# Mutations in a minibinder against a Treponema RelE/ParE family toxin

The target is a type II toxin-antitoxin system RelE/ParE family toxin from Treponema.

Target sequence: MAYKVILSPEAINDIQNIYDYIAYEKQSVINAEAQLSRLQKEITQLDTLPNAFRLYPKEPWHSRGLRYFPIDNYLIFYTVDENNQTVNVLRVIGGQMDLSQIWK

Starting binder sequence: VITVELNFKEGDKSFFSLFISIRRIFFRSARDEEERRRLRRFISFVYQALQNESGDVKTAVYTSKKVKIKIIVTVEKNGDRFRVTLKKKKLKR

This is the structural model for those sequences.
């Protein structure tokens, strides 16, 4: 039985910023689309076994069930709502971001 | 006038296909950071509208007088399927 994977407004903005950086600042639409394709593949695979990835270690996020996994230079942060069988993708964070500022 | 039509089921994993199609329409018109920021907000609005759908037809319009374009996004729900039409028009002077 598969979970429904939902992108938050913040995750949508994160993904769009990643695209814009690669497409416009690195001047490669081909690489921008390839990055989004890899993100799509990994995010949609959360529809099966979403509890397999690690919990974020700091409170209150650990107790709130915040999970994450790496892809390329990014971390995908999400939560699982077992009652609705949904995965809520909250952020897509680049390696340059200070995680303590994001998860205060 | 460029027209792209996408059809997908509600909850379909093709939502990224929507992202890519919209970004392809916007690519050449989004040359400065402020225009890209406005486009990001517009695309976020369209995507969130799709996530909240129990309605029939919604139309969202992006207009840039600086680069003289208009982009029209129409979302039609038919049963458990969505038709998303993307039109790019050049504005008259």
């Amino acid at each position: 039985m598969a979970y429904k994977v939902i992108l938050s407004p913040e995750a949508i903005n994160d993904i769009q910023n990643i695209y814009d950086y690669i497409a416009y600042e690195k001047q490669s639409v081909i690489n921008a689309e390839a990055q989004l394709s890899r993100l799509q593949k990994e995010i949609t695979q959360l529809d099966t076994l979403p509890n397999a990835f690690r919990l974020y270690p700091k409170e209150p996020w650990h107790s709130r069930g915040l999970r994450y996994f790496p892809i390329d230079n990014y971390l995908i942060f999400y939560t699982v709502d077992e009652n609705n069988q949904t995965v809520n993708v909250l952020r897509v964070i680049g390696g340059q971001m200070d995680l303590s500022q994001i998860w205060k | 006038v460029i027209t792209v039509e996408l059809n997908f089921k509600e909850g379909d994993k093709s939502f990224f296909s929507l992202f890519i199609s919209i970004r392809r329409i916007f690519f050449r018109s989004a040359r400065d950071e402020e225009e890209r920021r406005r486009l990001r907000r517009f695309i976020s609005f369209v995507y969130q509208a799709l996530q909240n759908e129990s309605g029939d037809v919604k139309t969202a319009v992006y207009t840039s007088k600086k680069v003289k374009i208009k982009i029209i996004v129409t979302v039609e729900k038919n049963g458990d399927r969505f038709r998303v039409t993307l039109k790019k028009k050049k504005l008259k002077r």

Every structure and every change in binding we discuss is a computer's prediction, and none is a measurement.

1. We begin with F27H, in the binder's first helix. F27 rests against target Y24 and V29 and makes a backbone hydrogen bond to Y24. Predicted binding is essentially unchanged. Histidine keeps the hydrogen bond but loses the packing, which suggests that this packing contributes little. The starting design remains the current lead.

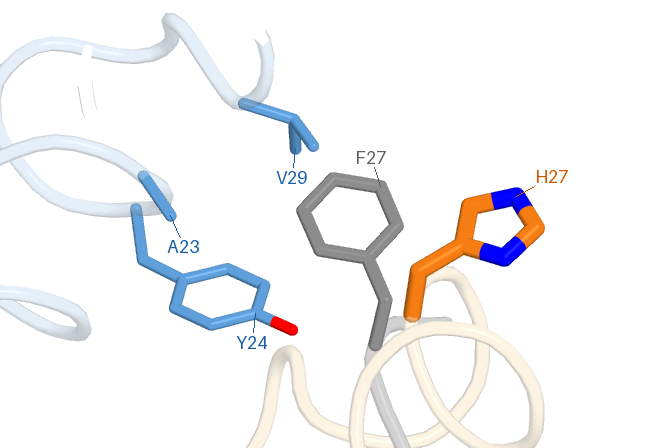
F27H beside target A23, Y24 and V29, with the old side chain in gray, the new one in orange and target residues in blue. The close-ups each come from a single predicted structure, whose polar contacts are dashed; the description keeps to bonds found in a majority of the models.

2. Next come R24N and I43Q together. Binder R24, in the first helix, forms a salt bridge with target E33, while binder I43, in the second, leans on target Q16. Computed binding goes down sharply, and the binder can no longer be placed reliably. Losing the charge pair is a plausible cause, but we cannot separate the two mutations.

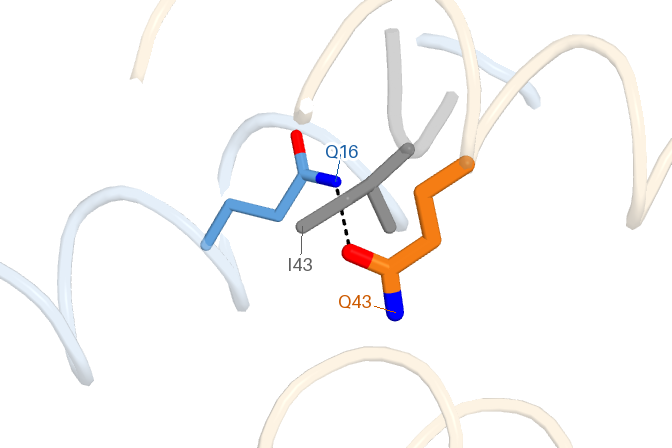
The I43Q mutation, shown with target Q16.

3. A30G removes a methyl group from a first-helix residue that only grazes target Y24. The calculation shows no real preference, so alanine stays. Glycine is just as marginal a contact. Elsewhere, binder R31 settles against target Y24 and binder R40 stops packing against target N17, small shifts that may offset each other.

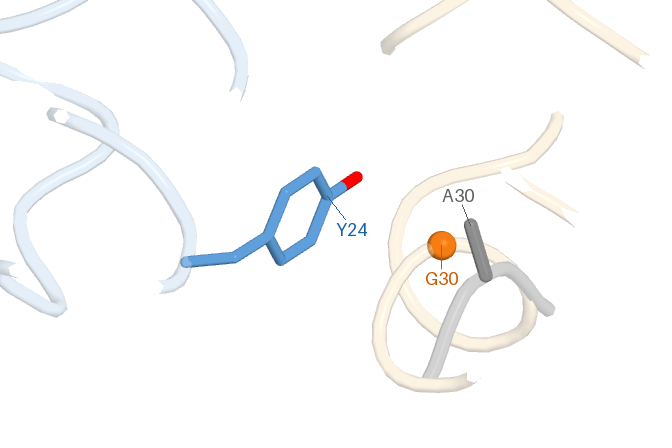
A30G next to target Y24.

4. Now take R36Y, in the second helix, where the arginine lies against target D20 and Y24. This design is strongly disfavored by the calculation, which finds no dependable binding arrangement. Arginine's positive charge probably suits the acidic D20, and a rigid, neutral ring offers neither that charge nor the same flexibility.

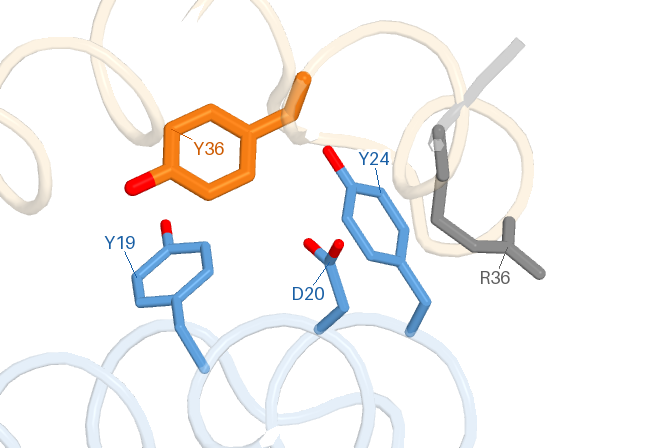
R36Y laid onto the earlier design's pose, with target Y19, D20 and Y24.

5. With A30V, we enlarge the alanine that brushes target Y24. Predicted binding is weaker. Valine still hardly reaches Y24, and binder Y47 gains a hydrogen bond to the backbone of target L7, so the contacts do not explain the loss. One possibility is that the branched side chain sits poorly in this helix.

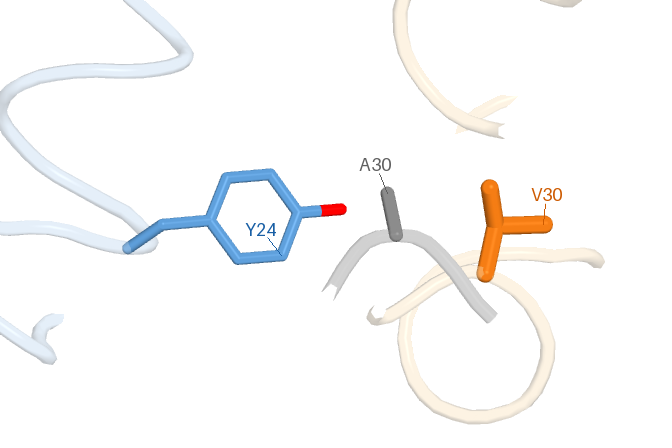
A30V next to target Y24.

6. R23W changes a first-helix arginine that lies along target Y19 and forms a salt bridge with target D20. Computed binding goes down, and the binder's placement becomes uncertain. Tryptophan could in principle pack against a tyrosine, but it cannot pair with aspartate's charge, which is the likely shortfall.

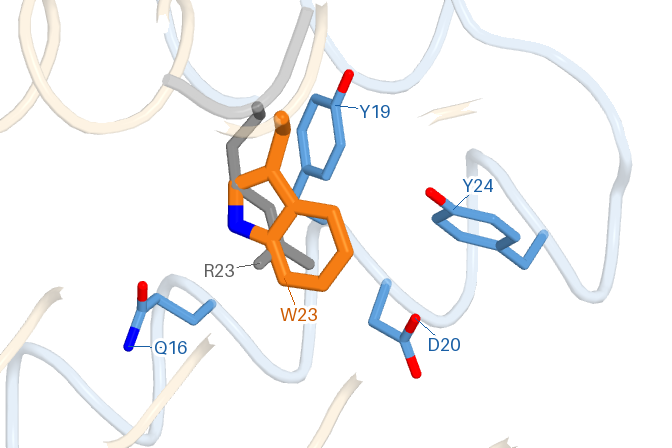
R23W among target Q16, Y19, D20 and Y24.

7. In the binder's second helix, I43F puts a ring where isoleucine meets target Q16. Predicted binding stays about level, and the mutation is not kept. Phenylalanine meets the same glutamine, to which binder R23 now also makes a hydrogen bond. There seems to be room for a larger hydrophobic residue, but little reward for it.

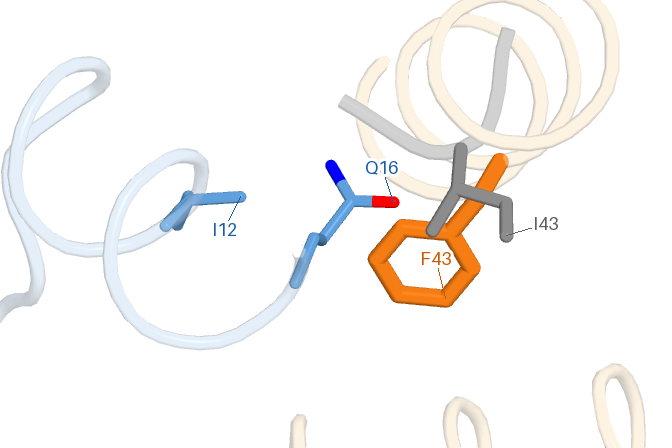
I43F with target I12 and Q16.

8. Consider two neighbors at once, R23L and R24H. Binder R23 contacts target Y19 and pairs with D20, while binder R24 pairs with target E33. Predicted binding is greatly reduced, leaving no trustworthy pose to inspect. Leucine is uncharged and histidine mostly so, which probably costs both salt bridges, though this design alone cannot apportion the damage.

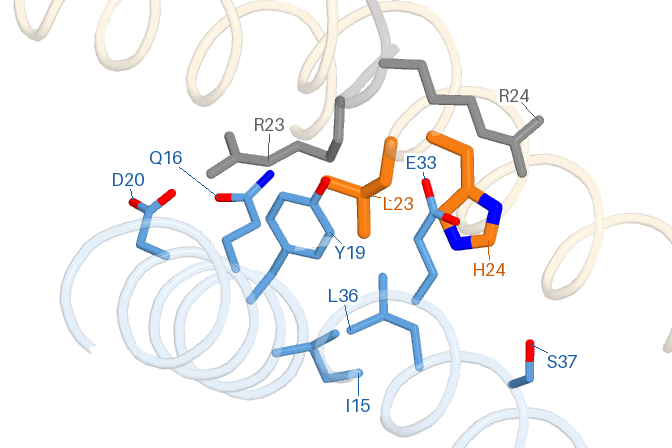
R23L and R24H with target I15, Q16, Y19, D20, E33, L36 and S37.

9. Here is R23L by itself, replacing the partner of target Y19 and D20 while binder R24 stays. Again computed binding goes far down, and the complex has no reliable geometry. So R23L is enough to cause a large loss, presumably because leucine cannot complement D20. The effect of R24H remains unknown.

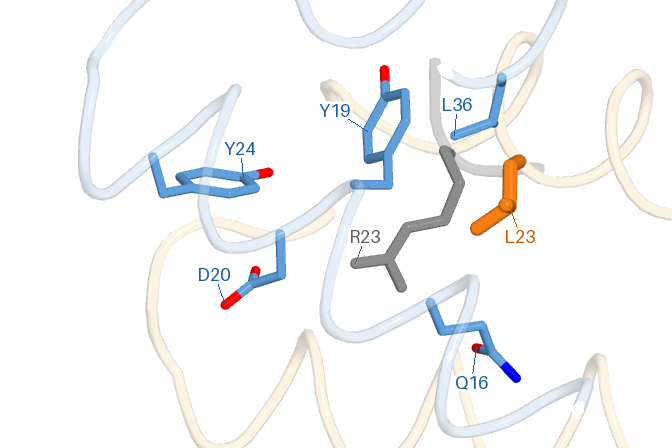
R23L with target Q16, Y19, D20, Y24 and L36.

10. R40K exchanges one positive residue for another in the second helix. R40 packs against target Q16 and N17, makes a backbone hydrogen bond to Q16, hydrogen bonds to N17 and forms a salt bridge with D20. Predicted binding is improved, and this design becomes the current lead. Lysine keeps all of those interactions except the packing against N17. Meanwhile, binder R31 comes against target Y24, and binder Y47 hydrogen bonds to the backbone of target L7. The slimmer side chain may let the binder seat better, though both added contacts also appear in earlier designs that bring no gain.

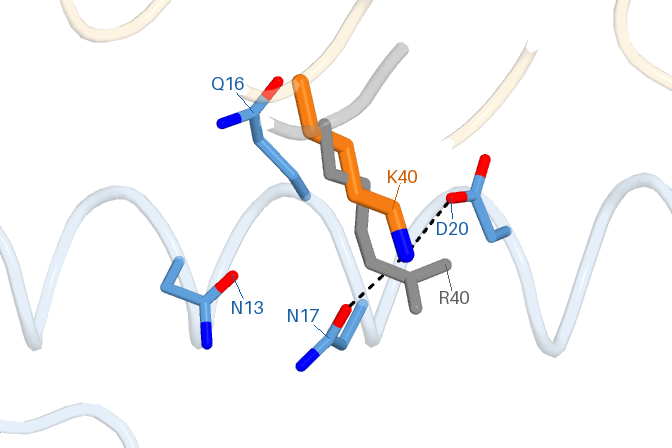
R40K with target N13, Q16, N17 and D20.

11. Carrying K40 forward, we turn to K9R, at a binder loop position with no lasting target contact. The mutation is disfavored by the calculation and is dropped. Arginine finds no steady partner either, although neighboring binder E10 gains a salt bridge with target K4. These contacts leave the decline unexplained.

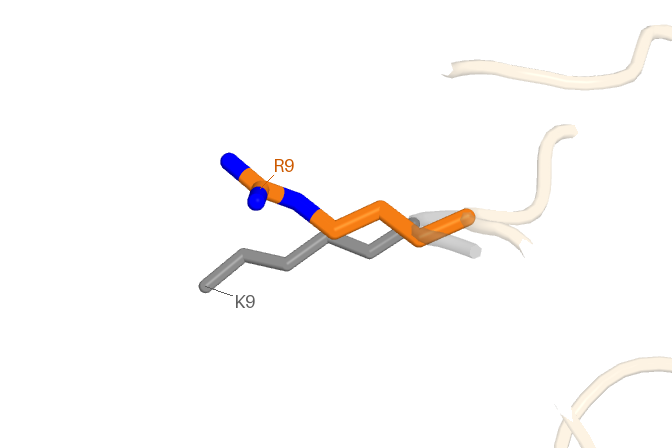
K9R, with no target residue near enough to be drawn.

12. This design combines D12L and I72T. Binder D12, in the first helix, sits against target L7, and binder I72, in the third strand, has no regular contact with the target. Computed binding goes up, so both mutations join R40K in the current lead. Leucine reaches target V5 as well as L7, while threonine stays off the interface. Binder F16 and A30 lose their contacts with target L39 and Y24, respectively, and binder E10 comes near the like-charged target D47. Matching a nonpolar side chain to a nonpolar stretch of target strand is the likeliest explanation, but neither mutation is tested alone.

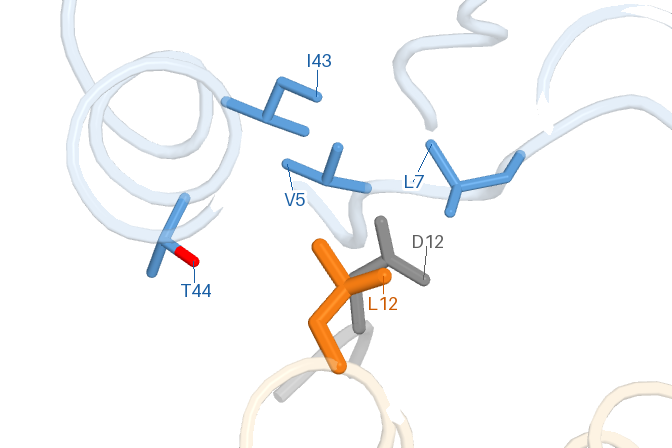
D12L with target V5, L7, I43 and T44.

13. We revisit F27H on this new background, where phenylalanine still touches target Y24 and V29 and makes its backbone hydrogen bond to Y24. There is little change in predicted binding, and the current lead keeps F27. This time histidine retains those contacts and adds another hydrogen bond to Y24, while binder E10 moves away from target D47. Either ring appears acceptable here.

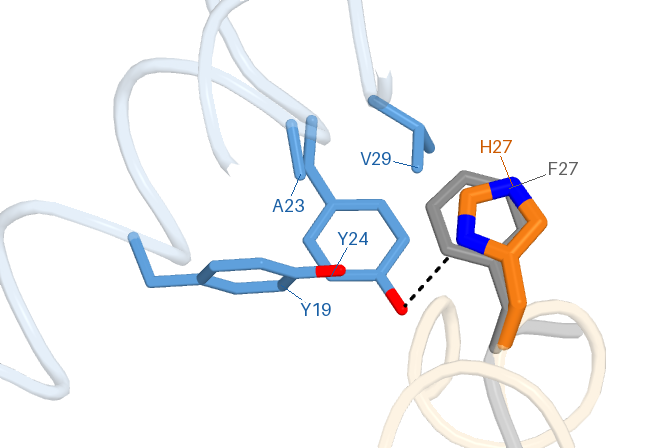
F27H with target Y19, A23, Y24 and V29.

14. What about R23L and F27H together? In the current lead, R23 engages target Y19 and D20, and F27 engages target Y24 and V29. Predicted binding is much weaker. Leucine touches target Q16 and Y19 but has no salt bridge, and histidine only skims its two partners. Binder F19 shifts from target Y19 and L36 to I15, and binder F16 picks up target L7. Since F27H alone is tolerated, suspicion falls mainly on R23L.

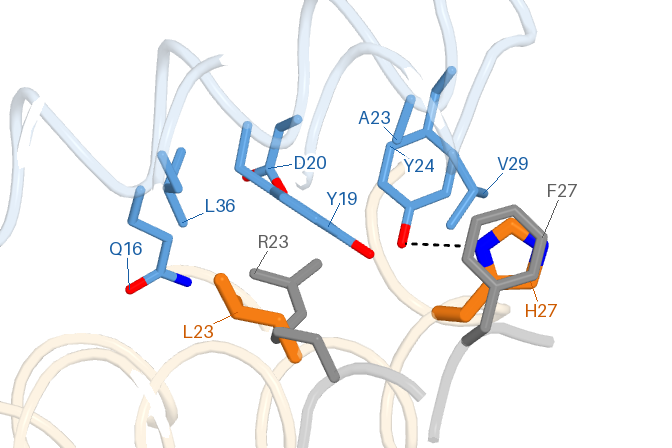
R23L and F27H with target Q16, Y19, D20, A23, Y24, V29 and L36.

15. F8N and N78E lie in the binder's first and third strands, where neither original residue consistently meets the target. Computed binding holds roughly steady, and neither mutation is adopted. The new residues also stay clear of the target, which probably explains the indifference. Binder K13 gains contact with target Q40 and binder E10 leaves target D47, without evident benefit.

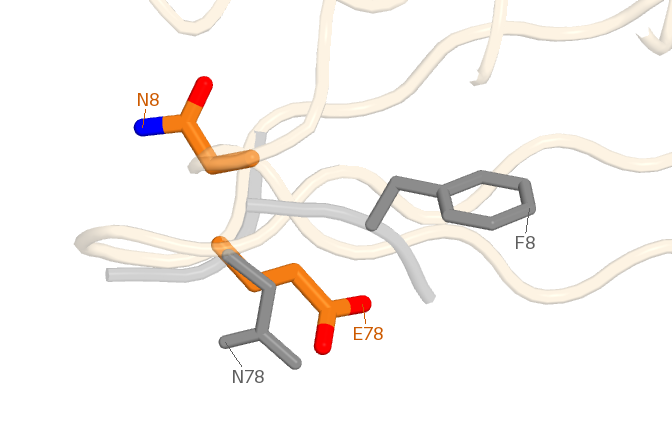
F8N and N78E, with the old binder laid onto the new pose and no target residue close enough to draw.

16. Now R23L goes into the current lead alone, replacing the arginine that spans target Y19 and D20. The calculation strongly disfavors it. Leucine still lies against Y19, but the salt bridge is gone. Binder L12, F16 and F19 gain contacts with target I43, L7 and I15, respectively, while binder F19 and R31 let go of target Y19 and Y24. Apparently this rearranged hydrophobic packing cannot make up for the missing charge pair.

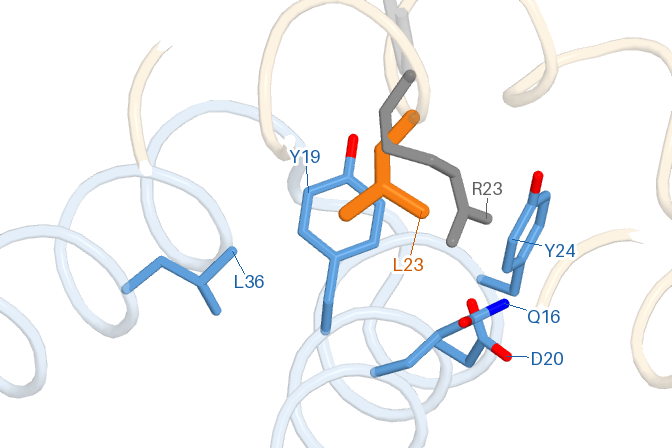
R23L among target Q16, Y19, D20, Y24 and L36.

17. R36T puts a short, neutral side chain in place of the second-helix arginine that rests on target D20 and Y24. Predicted binding is reduced, so arginine stays. Threonine scarcely reaches D20, and binder F27 loses its backbone hydrogen bond to target Y24. Taken with R36Y, this suggests that the position needs both reach and positive charge.

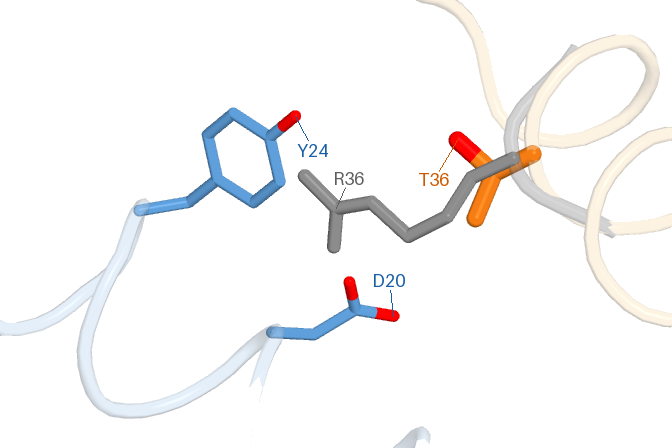
R36T with target D20 and Y24.

The best design overall is design 12, which carries R40K, D12L and I72T. Its predicted binding is much stronger than that of the starting design, and its interface is modelled with confidence.

Final binder sequence: VITVELNFKEGLKSFFSLFISIRRIFFRSARDEEERRRLKRFISFVYQALQNESGDVKTAVYTSKKVKIKITVTVEKNGDRFRVTLKKKKLKR

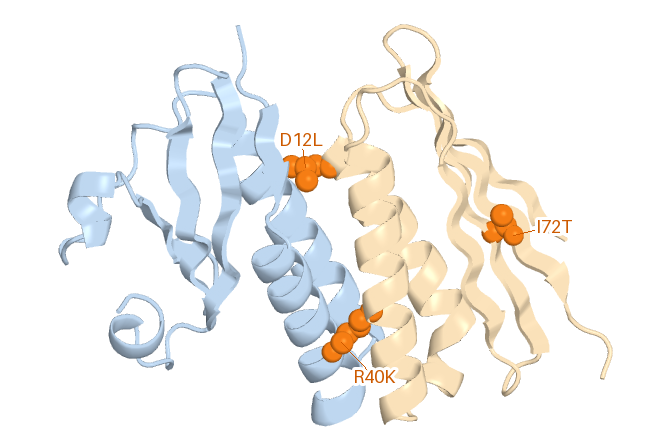
The whole final complex, with the target in pale blue, the binder in pale orange and the side chains that differ from the start as orange spheres.

So what does this target want from a binder? Above all, the predictions favor long, positive side chains around target D20: arginine at binder positions 23 and 36, and lysine over arginine at 40. The two arginines also lie against target Y19 and Y24, respectively. Binder R24, paired with target E33, seems worth keeping, although it is never changed alone.

The favored design also covers the target's nonpolar surface. Binder L12, which arrives together with T72, meets target V5 and L7. Binder F15 and Y47 cover target L7 and I12, and binder F16, F19 and I20 gather around target L36, though these five positions go untested. There is some freedom at binder position 27, which accepts phenylalanine or histidine, and at 43, which accepts isoleucine or phenylalanine.

The predictions argue against neutral replacements at binder positions 23 and 36, even large aromatic ones, and against the R24N and I43Q pair. Valine at 30 and arginine at 9 are also disfavored, for less obvious reasons. Overall, they favor adding hydrophobic contact where the target is hydrophobic, while keeping the positive charges around target D20 in place.